# Reading an antibody interface with an HS6-type ribosomal protein

The starting design is an antibody Fv whose two chains, VH and VL, sit across helices, a strand and neighboring loops of the ribosomal protein HS6-type (S12/L30/L7a) from Clostridia.

Target sequence: MADRIYSFLGLATKAGKIVSGEESCERALKKSLVSLVIVAEDASHNTKKKFLDACKFRNVEFRIFGQKDILGKFTGKNIRSVVAILDKSFSKRLVELIDSSVNNGCGGEDIGKD

Starting design: VH: QVQLQESGPGLVKPSQTLSLTCSFSGFSLTNSGVSVGWIRQPSGKGLEWLAYITSSDVKYYNPSLKSRLTISKDTSKNQVSLKITSVTAADTAVYFCARIILLVLDYWGQGTLVTVSS VL: DIQMTQSTSSLSASVGDRVTITCRASQRIDMQLAWYQQKPGKAVKLLIYYASNLESGVPSRFSGSGSGTDYTLTISSLQQEDFATYFCQQFKSTPWTFGQGTKLEIK

Backbone model:
Amino acid sequence: MADRIYSFLGLATKAGKIVSGEESCERALKKSLVSLVIVAEDASHNTKKKFLDACKFRNVEFRIFGQKDILGKFTGKNIRSVVAILDKSFSKRLVELIDSSVNNGCGGEDIGKD
Amino acid sequence: QVQLQESGPGLVKPSQTLSLTCSFSGFSLTNSGVSVGWIRQPSGKGLEWLAYITSSDVKYYNPSLKSRLTISKDTSKNQVSLKITSVTAADTAVYFCARIILLVLDYWGQGTLVTVSS
Amino acid sequence: DIQMTQSTSSLSASVGDRVTITCRASQRIDMQLAWYQQKPGKAVKLLIYYASNLESGVPSRFSGSGSGTDYTLTISSLQQEDFATYFCQQFKSTPWTFGQGTKLEIK
Repeated sequence: MADRIYSFLGLATKAGKIVSGEESCERALKKSLVSLVIVAEDASHNTKKKFLDACKFRNVEFRIFGQKDILGKFTGKNIRSVVAILDKSFSKRLVELIDSSVNNGCGGEDIGKD
Repeated sequence: QVQLQESGPGLVKPSQTLSLTCSFSGFSLTNSGVSVGWIRQPSGKGLEWLAYITSSDVKYYNPSLKSRLTISKDTSKNQVSLKITSVTAADTAVYFCARIILLVLDYWGQGTLVTVSS
Repeated sequence: DIQMTQSTSSLSASVGDRVTITCRASQRIDMQLAWYQQKPGKAVKLLIYYASNLESGVPSRFSGSGSGTDYTLTISSLQQEDFATYFCQQFKSTPWTFGQGTKLEIK
């Protein structure tokens, strides 16, 4: 399951539909360009709160997902606490993938949440 | 001005299907990022999440009841419905619907009691 | 499944007291926790979302804190209208699960 999400982030990155990093994501939010923000699970409490507040204020989808090193890898960077998706279609797909994931620690399989 | 209200049969006999309707106002399920869910509370017991449905018609069910649950929406009527098949006394509870924003249940209905009894 | 434990089922306090209610998750939920207030005959009310964010319209005497697996709800100066049952809930993963509740009784 997580592999699909990271692979789709990679596709969005190749399509030029992602920005990453706190400053870049803040600027994109202020310009009303963002449809979804993903903050890493291992991001700091302050980073999570900052982007949650910004997304709630701007009516932008927000999810906590993934690890900083893996998010960086799939967006072409080393480590990234925050990524912002700039396209509504990619955002919708990512939200569905994240929300369909199972909490079993093993990853990989949907449990039939249809 | 966000409001949700549950309606249901009050009394259902064992083995029948329980049908519940959530009617809401002050928001629409056409809006991206809005979902509606169902939670129940048996008398003197804790809260149990049952299901939710998104504006994009994606459905999530509690695995412990999944085979018996069906959630659906009628966006034009601002309604969400839940059906529970093959009910038993264990399904006796107060049933709540609630709006979901950012995965959080920010507005709840007052609940409707459903009793399963012969 | 993530289990949520509220170790105290019932708590008595006086108006003006500071009250703390605790909630523990069986695994890390990384701030994906909400607190709710339930009163007889009334709709359940969201108090705190994402562990520490106060919902609009909720009095500032309510606050939330915690991280990882351990979370608290605090009422800084208890008022007569605060007697109720309080639930925590995780939303990190489905099935979403609630603590069993802490009933706050005012002396």

Numbering runs sequentially along each chain and follows no antibody scheme. Binder residues carry the prefix VH or VL, and all others belong to the target.

VL Y49 and VL Y50 cover a largely hydrophobic patch formed by target L52, K56, F62 and I64. Around it, VL E55 forms a salt bridge with K56, and VL K92 forms another with E41, near VL D30. In CDR-H3, VH L102 and VH L103 meet the target strand at E61 and R63, while VH V58 and VH Y60 in CDR-H2 rest on the helix bearing E96 and D99.

All structures and binding outcomes here are computer predictions, not measurements. Each round mutates the working design, meaning the best-ranked variant so far, and is compared with it.

## 1. What does VH V58N do?

The variant ranks worse and is set aside. VH V58 lies against target E96, and with asparagine there is no reliable pose to inspect. Valine may suit the nonpolar stem of the glutamate better than a polar amide does.

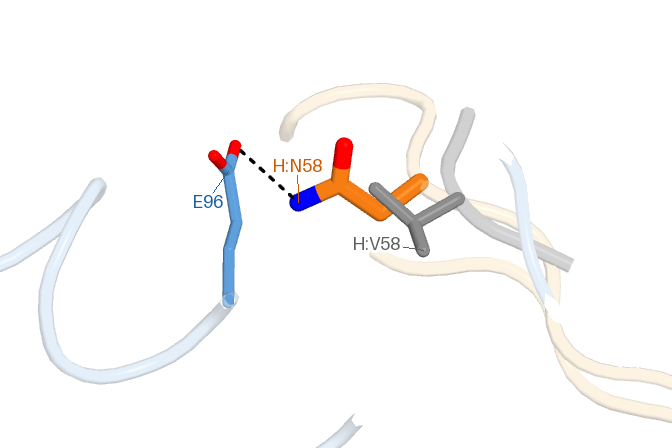
VH V58N beside target E96, with the old side chain in gray, the new one in orange and target residues in blue. Each close-up shows one of several predicted models, with close polar atoms joined by dashes; the text goes by what most predictions agree on, which may be fewer bonds.

## 2. How does VL S52R fare?

It scores far below the working design, so serine stays. VL S52, in CDR-L2, only grazes target H45, and the mutant cannot be placed with confidence. A long, charged arginine plausibly has too little room beside this helix.

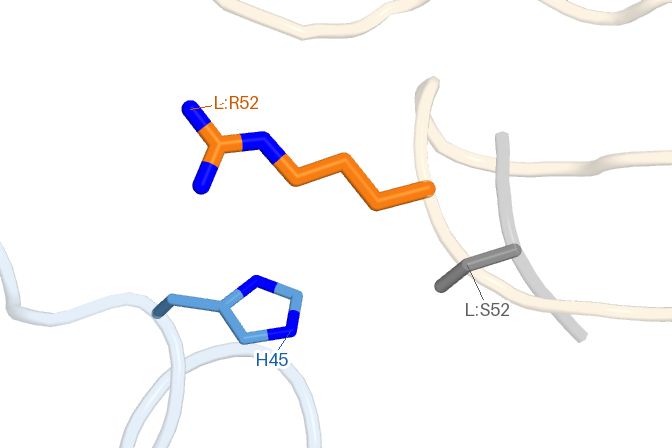
VL S52R beside target H45.

## 3. What follows from VH S56A?

Predicted binding is reduced, and the mutation is dropped. VH S56, in CDR-H2, makes only glancing contact with target K92 and E96, and the alanine variant has no dependable pose. Such light contacts explain little, though a polar group may be preferred between these charged neighbors.

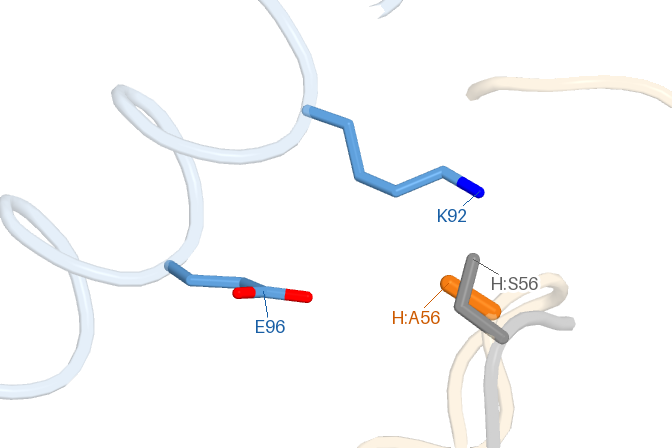
VH S56A with target K92 and E96.

## 4. What is the effect of VH Y60H?

It is predicted to destabilize the complex greatly, and tyrosine is retained. VH Y60 leans on target D99, whereas the placement of the histidine variant is uncertain. The smaller, more polar ring probably covers this helix less well.

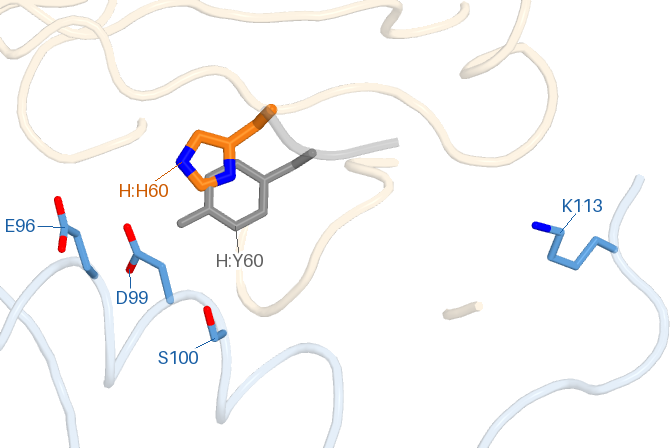
VH Y60H among target E96, D99, S100 and K113.

## 5. Where does VL Y50N rank?

It ranks far worse and is discarded. The ring of VL Y50, in CDR-L2, nestles against target L52, F62 and I64. No trustworthy pose emerges for asparagine, but a short amide is likely a poor partner for these hydrophobic side chains.

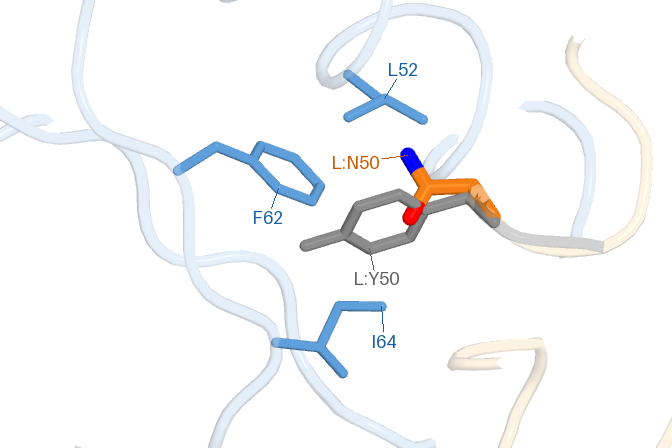
VL Y50N, laid onto the working design's pose, with target L52, F62 and I64.

## 6. What happens with VL Q27S?

Predicted binding is essentially unchanged, so glutamine remains. Neither side chain holds a steady target contact from this CDR-L1 position in this round, which fits the neutral result.

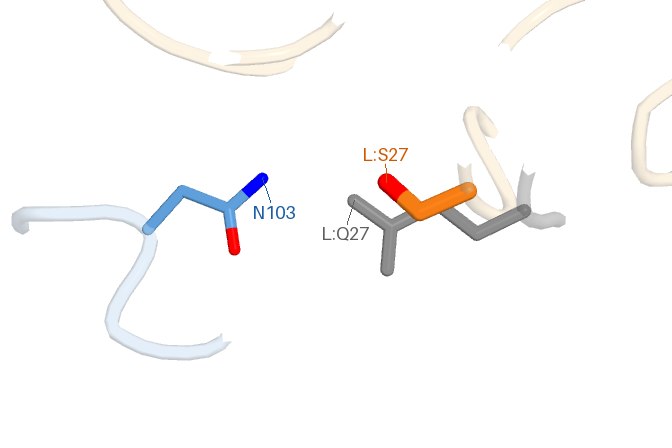
VL Q27S near target N103.

## 7. How does VL Y49F compare?

The mutation is predicted to be strongly deleterious and is not kept. VL Y49, a framework residue, presses against target L52 and K56. Phenylalanine preserves the ring yet yields no convincing pose. Only the hydroxyl is missing, which suggests that it has a polar role, perhaps with the amino group of K56.

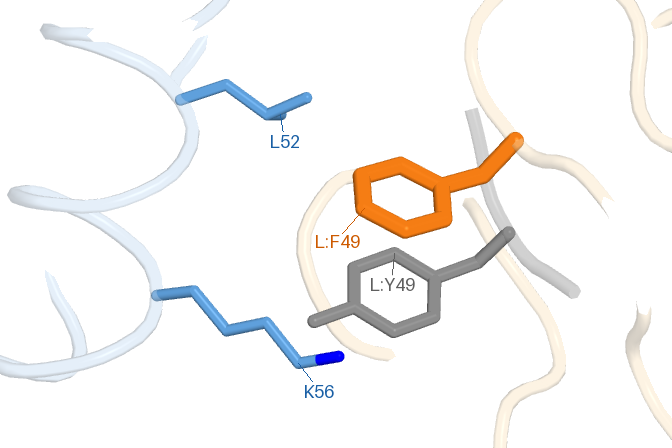
VL Y49F with target L52 and K56.

## 8. And what about VL Y49E?

This variant also scores far below the working design, and tyrosine stays. Glutamate could in principle pair with target K56, but it offers no ring to L52, and its binding mode is unresolved. Together, the two substitutions suggest that the site needs both an aromatic face and a polar tip.

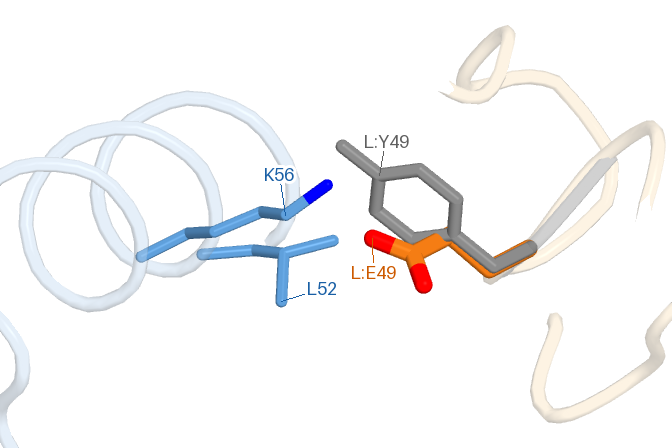
VL Y49E, laid onto the working design's pose, with target L52 and K56.

## 9. What comes of VH L102N?

It ranks better and becomes the working design. Leucine rests on target K56 and E61. Asparagine instead lies against E61 and F62 and makes a hydrogen bond to the F62 backbone. The gain plausibly comes from satisfying an exposed backbone group on the strand, which a leucine side chain cannot do.

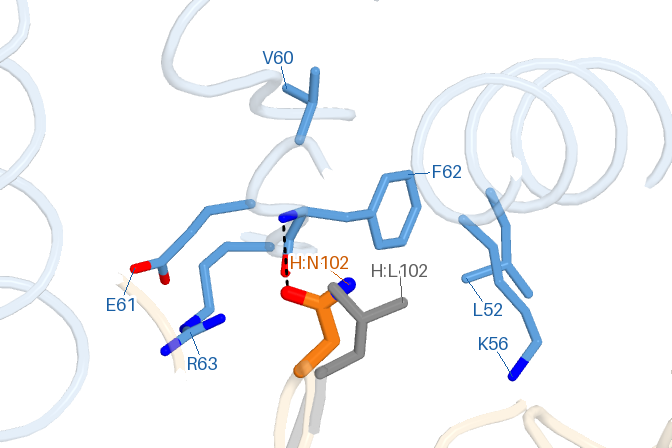
VH L102N with target K56, E61, F62 and R63 among its neighbors.

## 10. How does the complex respond to VL D30S?

Predicted binding is greatly improved, and the mutation joins VH L102N in the working design. Aspartate in CDR-L1 puts a negative charge close to target E41. Serine touches the same glutamate and hydrogen-bonds to it, so a likely repulsion becomes an attraction.

Contacts also appear farther away and may contribute. VH K66 meets target C106 and bonds to its backbone, and VL T94 gains a hydrogen bond to the backbone of N104.

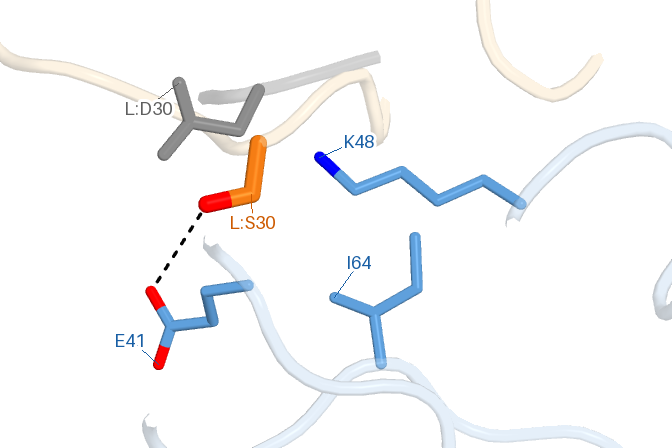
VL D30S with target E41, K48 and I64.

## 11. What does VL T94K change?

It is predicted to stabilize the complex and is carried forward. VL T94, in CDR-L3, has a web of hydrogen bonds with the target loop at V102, N103 and N104. Lysine trades these for a hydrogen bond to the backbone of D99, and VL S93 comes to rest on N103.

Meanwhile, VH K59 loses its backbone bond with target G108, VH Y60 its contact with N103, and VH K66 its bond to C106. With so much lost, the contacts do not readily explain the gain. One possibility is that lysine suits the free carbonyls at the end of the target helix.

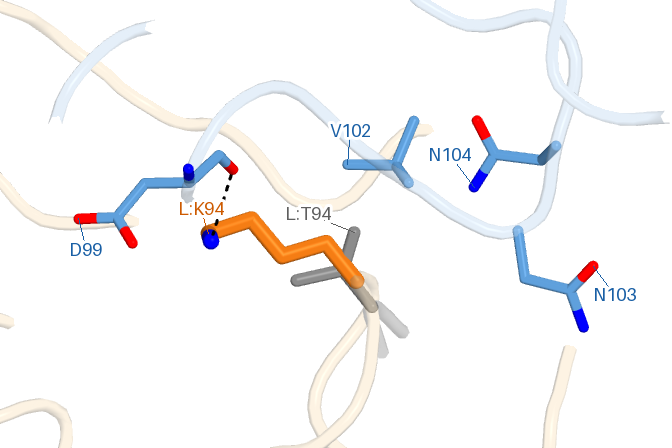
VL T94K with target D99, V102, N103 and N104.

## 12. How does VH G33N fare?

It is predicted to be neutral and is not adopted. Glycine in CDR-H1 now only brushes target E61. Asparagine sits against E61 and hydrogen-bonds to the backbone of N59, while VH Y60 picks up S100. These gains may be offset by the cost of desolvating an amide or giving up glycine's backbone freedom.

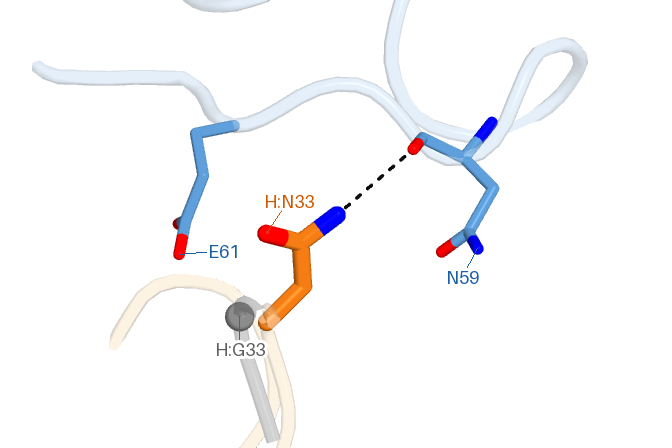
VH G33N with target N59 and E61.

## 13. What is the result of VL Y50W?

Predicted binding is sharply reduced, so tyrosine remains. Tryptophan reaches the same target residues, L52, F62 and I64, but the binder shifts, and packing is lost between VL S30 and E41 and between VL Q32 and I64. The larger ring seems to fit only at its neighbors' expense. Taken with round 5, this points to a patch that selects for size as well as hydrophobicity.

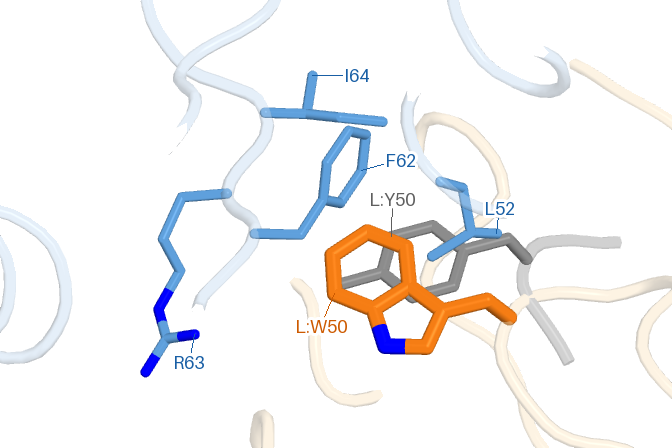
VL Y50W with target L52, F62, R63 and I64.

## 14. Where does VH S56Y rank?

It ranks about level with the working design, which stays as it is. Tyrosine turns serine's faint contact with target K92 into real packing, and VH Y60 gains a contact with S100. There appears to be room for a large side chain with a polar tip, but no reward for it.

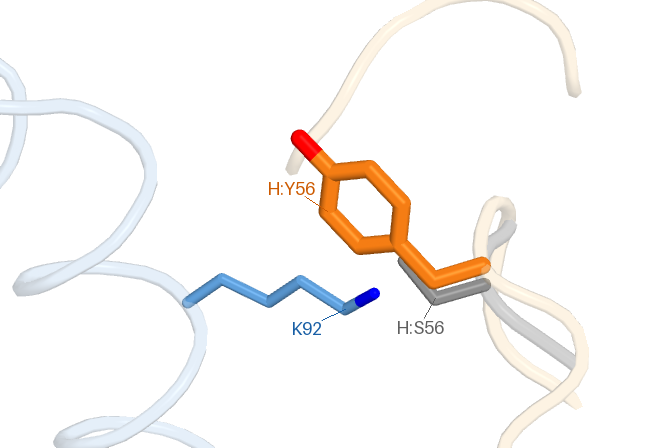
VH S56Y beside target K92.

## 15. What does VH S56D do?

Predicted binding is again about unchanged, and serine is kept. Aspartate lies along target K92 and forms a salt bridge, which may barely repay the loss of water around both charges. Serine, tyrosine and aspartate all serve where alanine falls short, consistent with a general preference for a polar group.

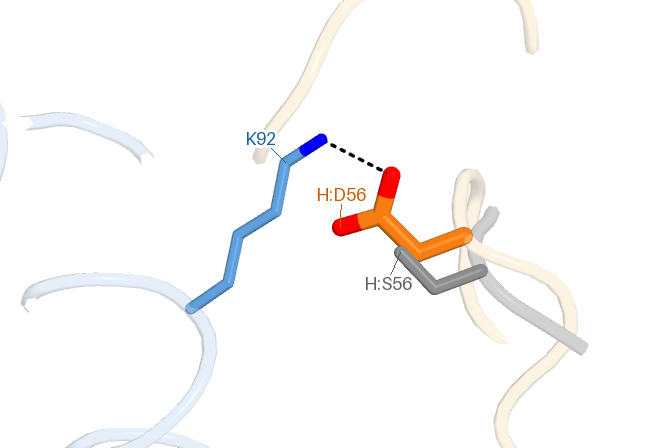
VH S56D beside target K92.

## 16. What follows from VH Y61R?

The mutation is predicted to be neutral and is left out. VH Y61, in CDR-H2, has no lasting target contact. Arginine makes a backbone-to-backbone hydrogen bond with target C106 and a salt bridge with D114, while VL S93 loses N103. The new partners lie in the glycine-rich tail of the target, whose likely flexibility may make such contacts worth little.

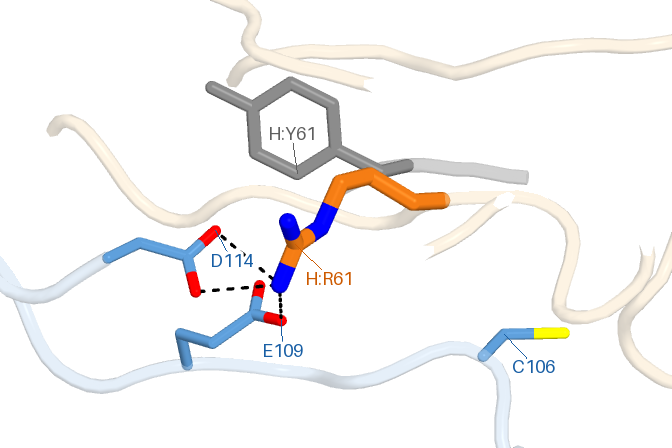
VH Y61R with target C106, E109 and D114.

## The resulting design and what the target asks of a binder

The best design is VH L102N + VL D30S + VL T94K. It ranks far better than the start, and its interface is predicted with confidence.

Final design: VH: QVQLQESGPGLVKPSQTLSLTCSFSGFSLTNSGVSVGWIRQPSGKGLEWLAYITSSDVKYYNPSLKSRLTISKDTSKNQVSLKITSVTAADTAVYFCARIINLVLDYWGQGTLVTVSS VL: DIQMTQSTSSLSASVGDRVTITCRASQRISMQLAWYQQKPGKAVKLLIYYASNLESGVPSRFSGSGSGTDYTLTISSLQQEDFATYFCQQFKSKPWTFGQGTKLEIK

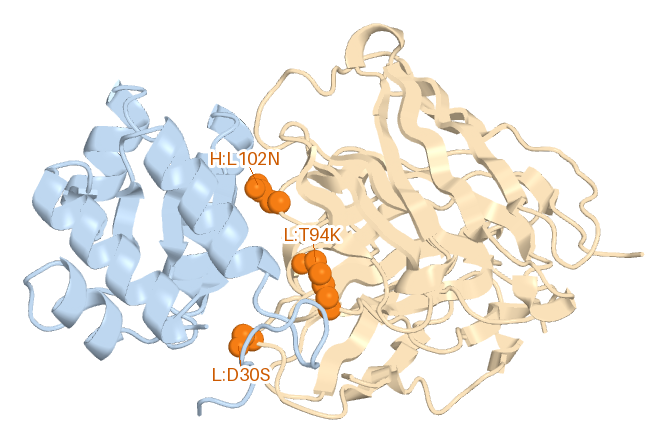
The whole final complex, with the target in pale blue, the binder in pale orange and the side chains that differ from the start as orange spheres.

The predictions favor a pair of tyrosines at the heart of the interface. VL Y50 fits target L52, F62 and I64, while VL Y49 covers L52 and, in the final model, hydrogen-bonds to K56. Salt bridges from VL E55 to K56 and from VL K92 to E41 persist, though no round tests them. On the helix bearing E96 and D99, the preferred residues are the nonpolar VH V58 and the aromatic VH Y60.

Around these anchors, the predictions favor well-placed polar groups: an amide at VH 102 for the F62 backbone and R63, a small uncharged hydroxyl at VL 30 for E41, and lysine at VL 94 for the D99 backbone. VH 56 accepts varied polar side chains.

They disfavor a negative charge beside E41, arginine at VL 52, alanine at VH 56, and every tested replacement of the anchoring tyrosines, even conservative ones. Extra contacts at the rim or along the target's tail do not by themselves improve predicted binding.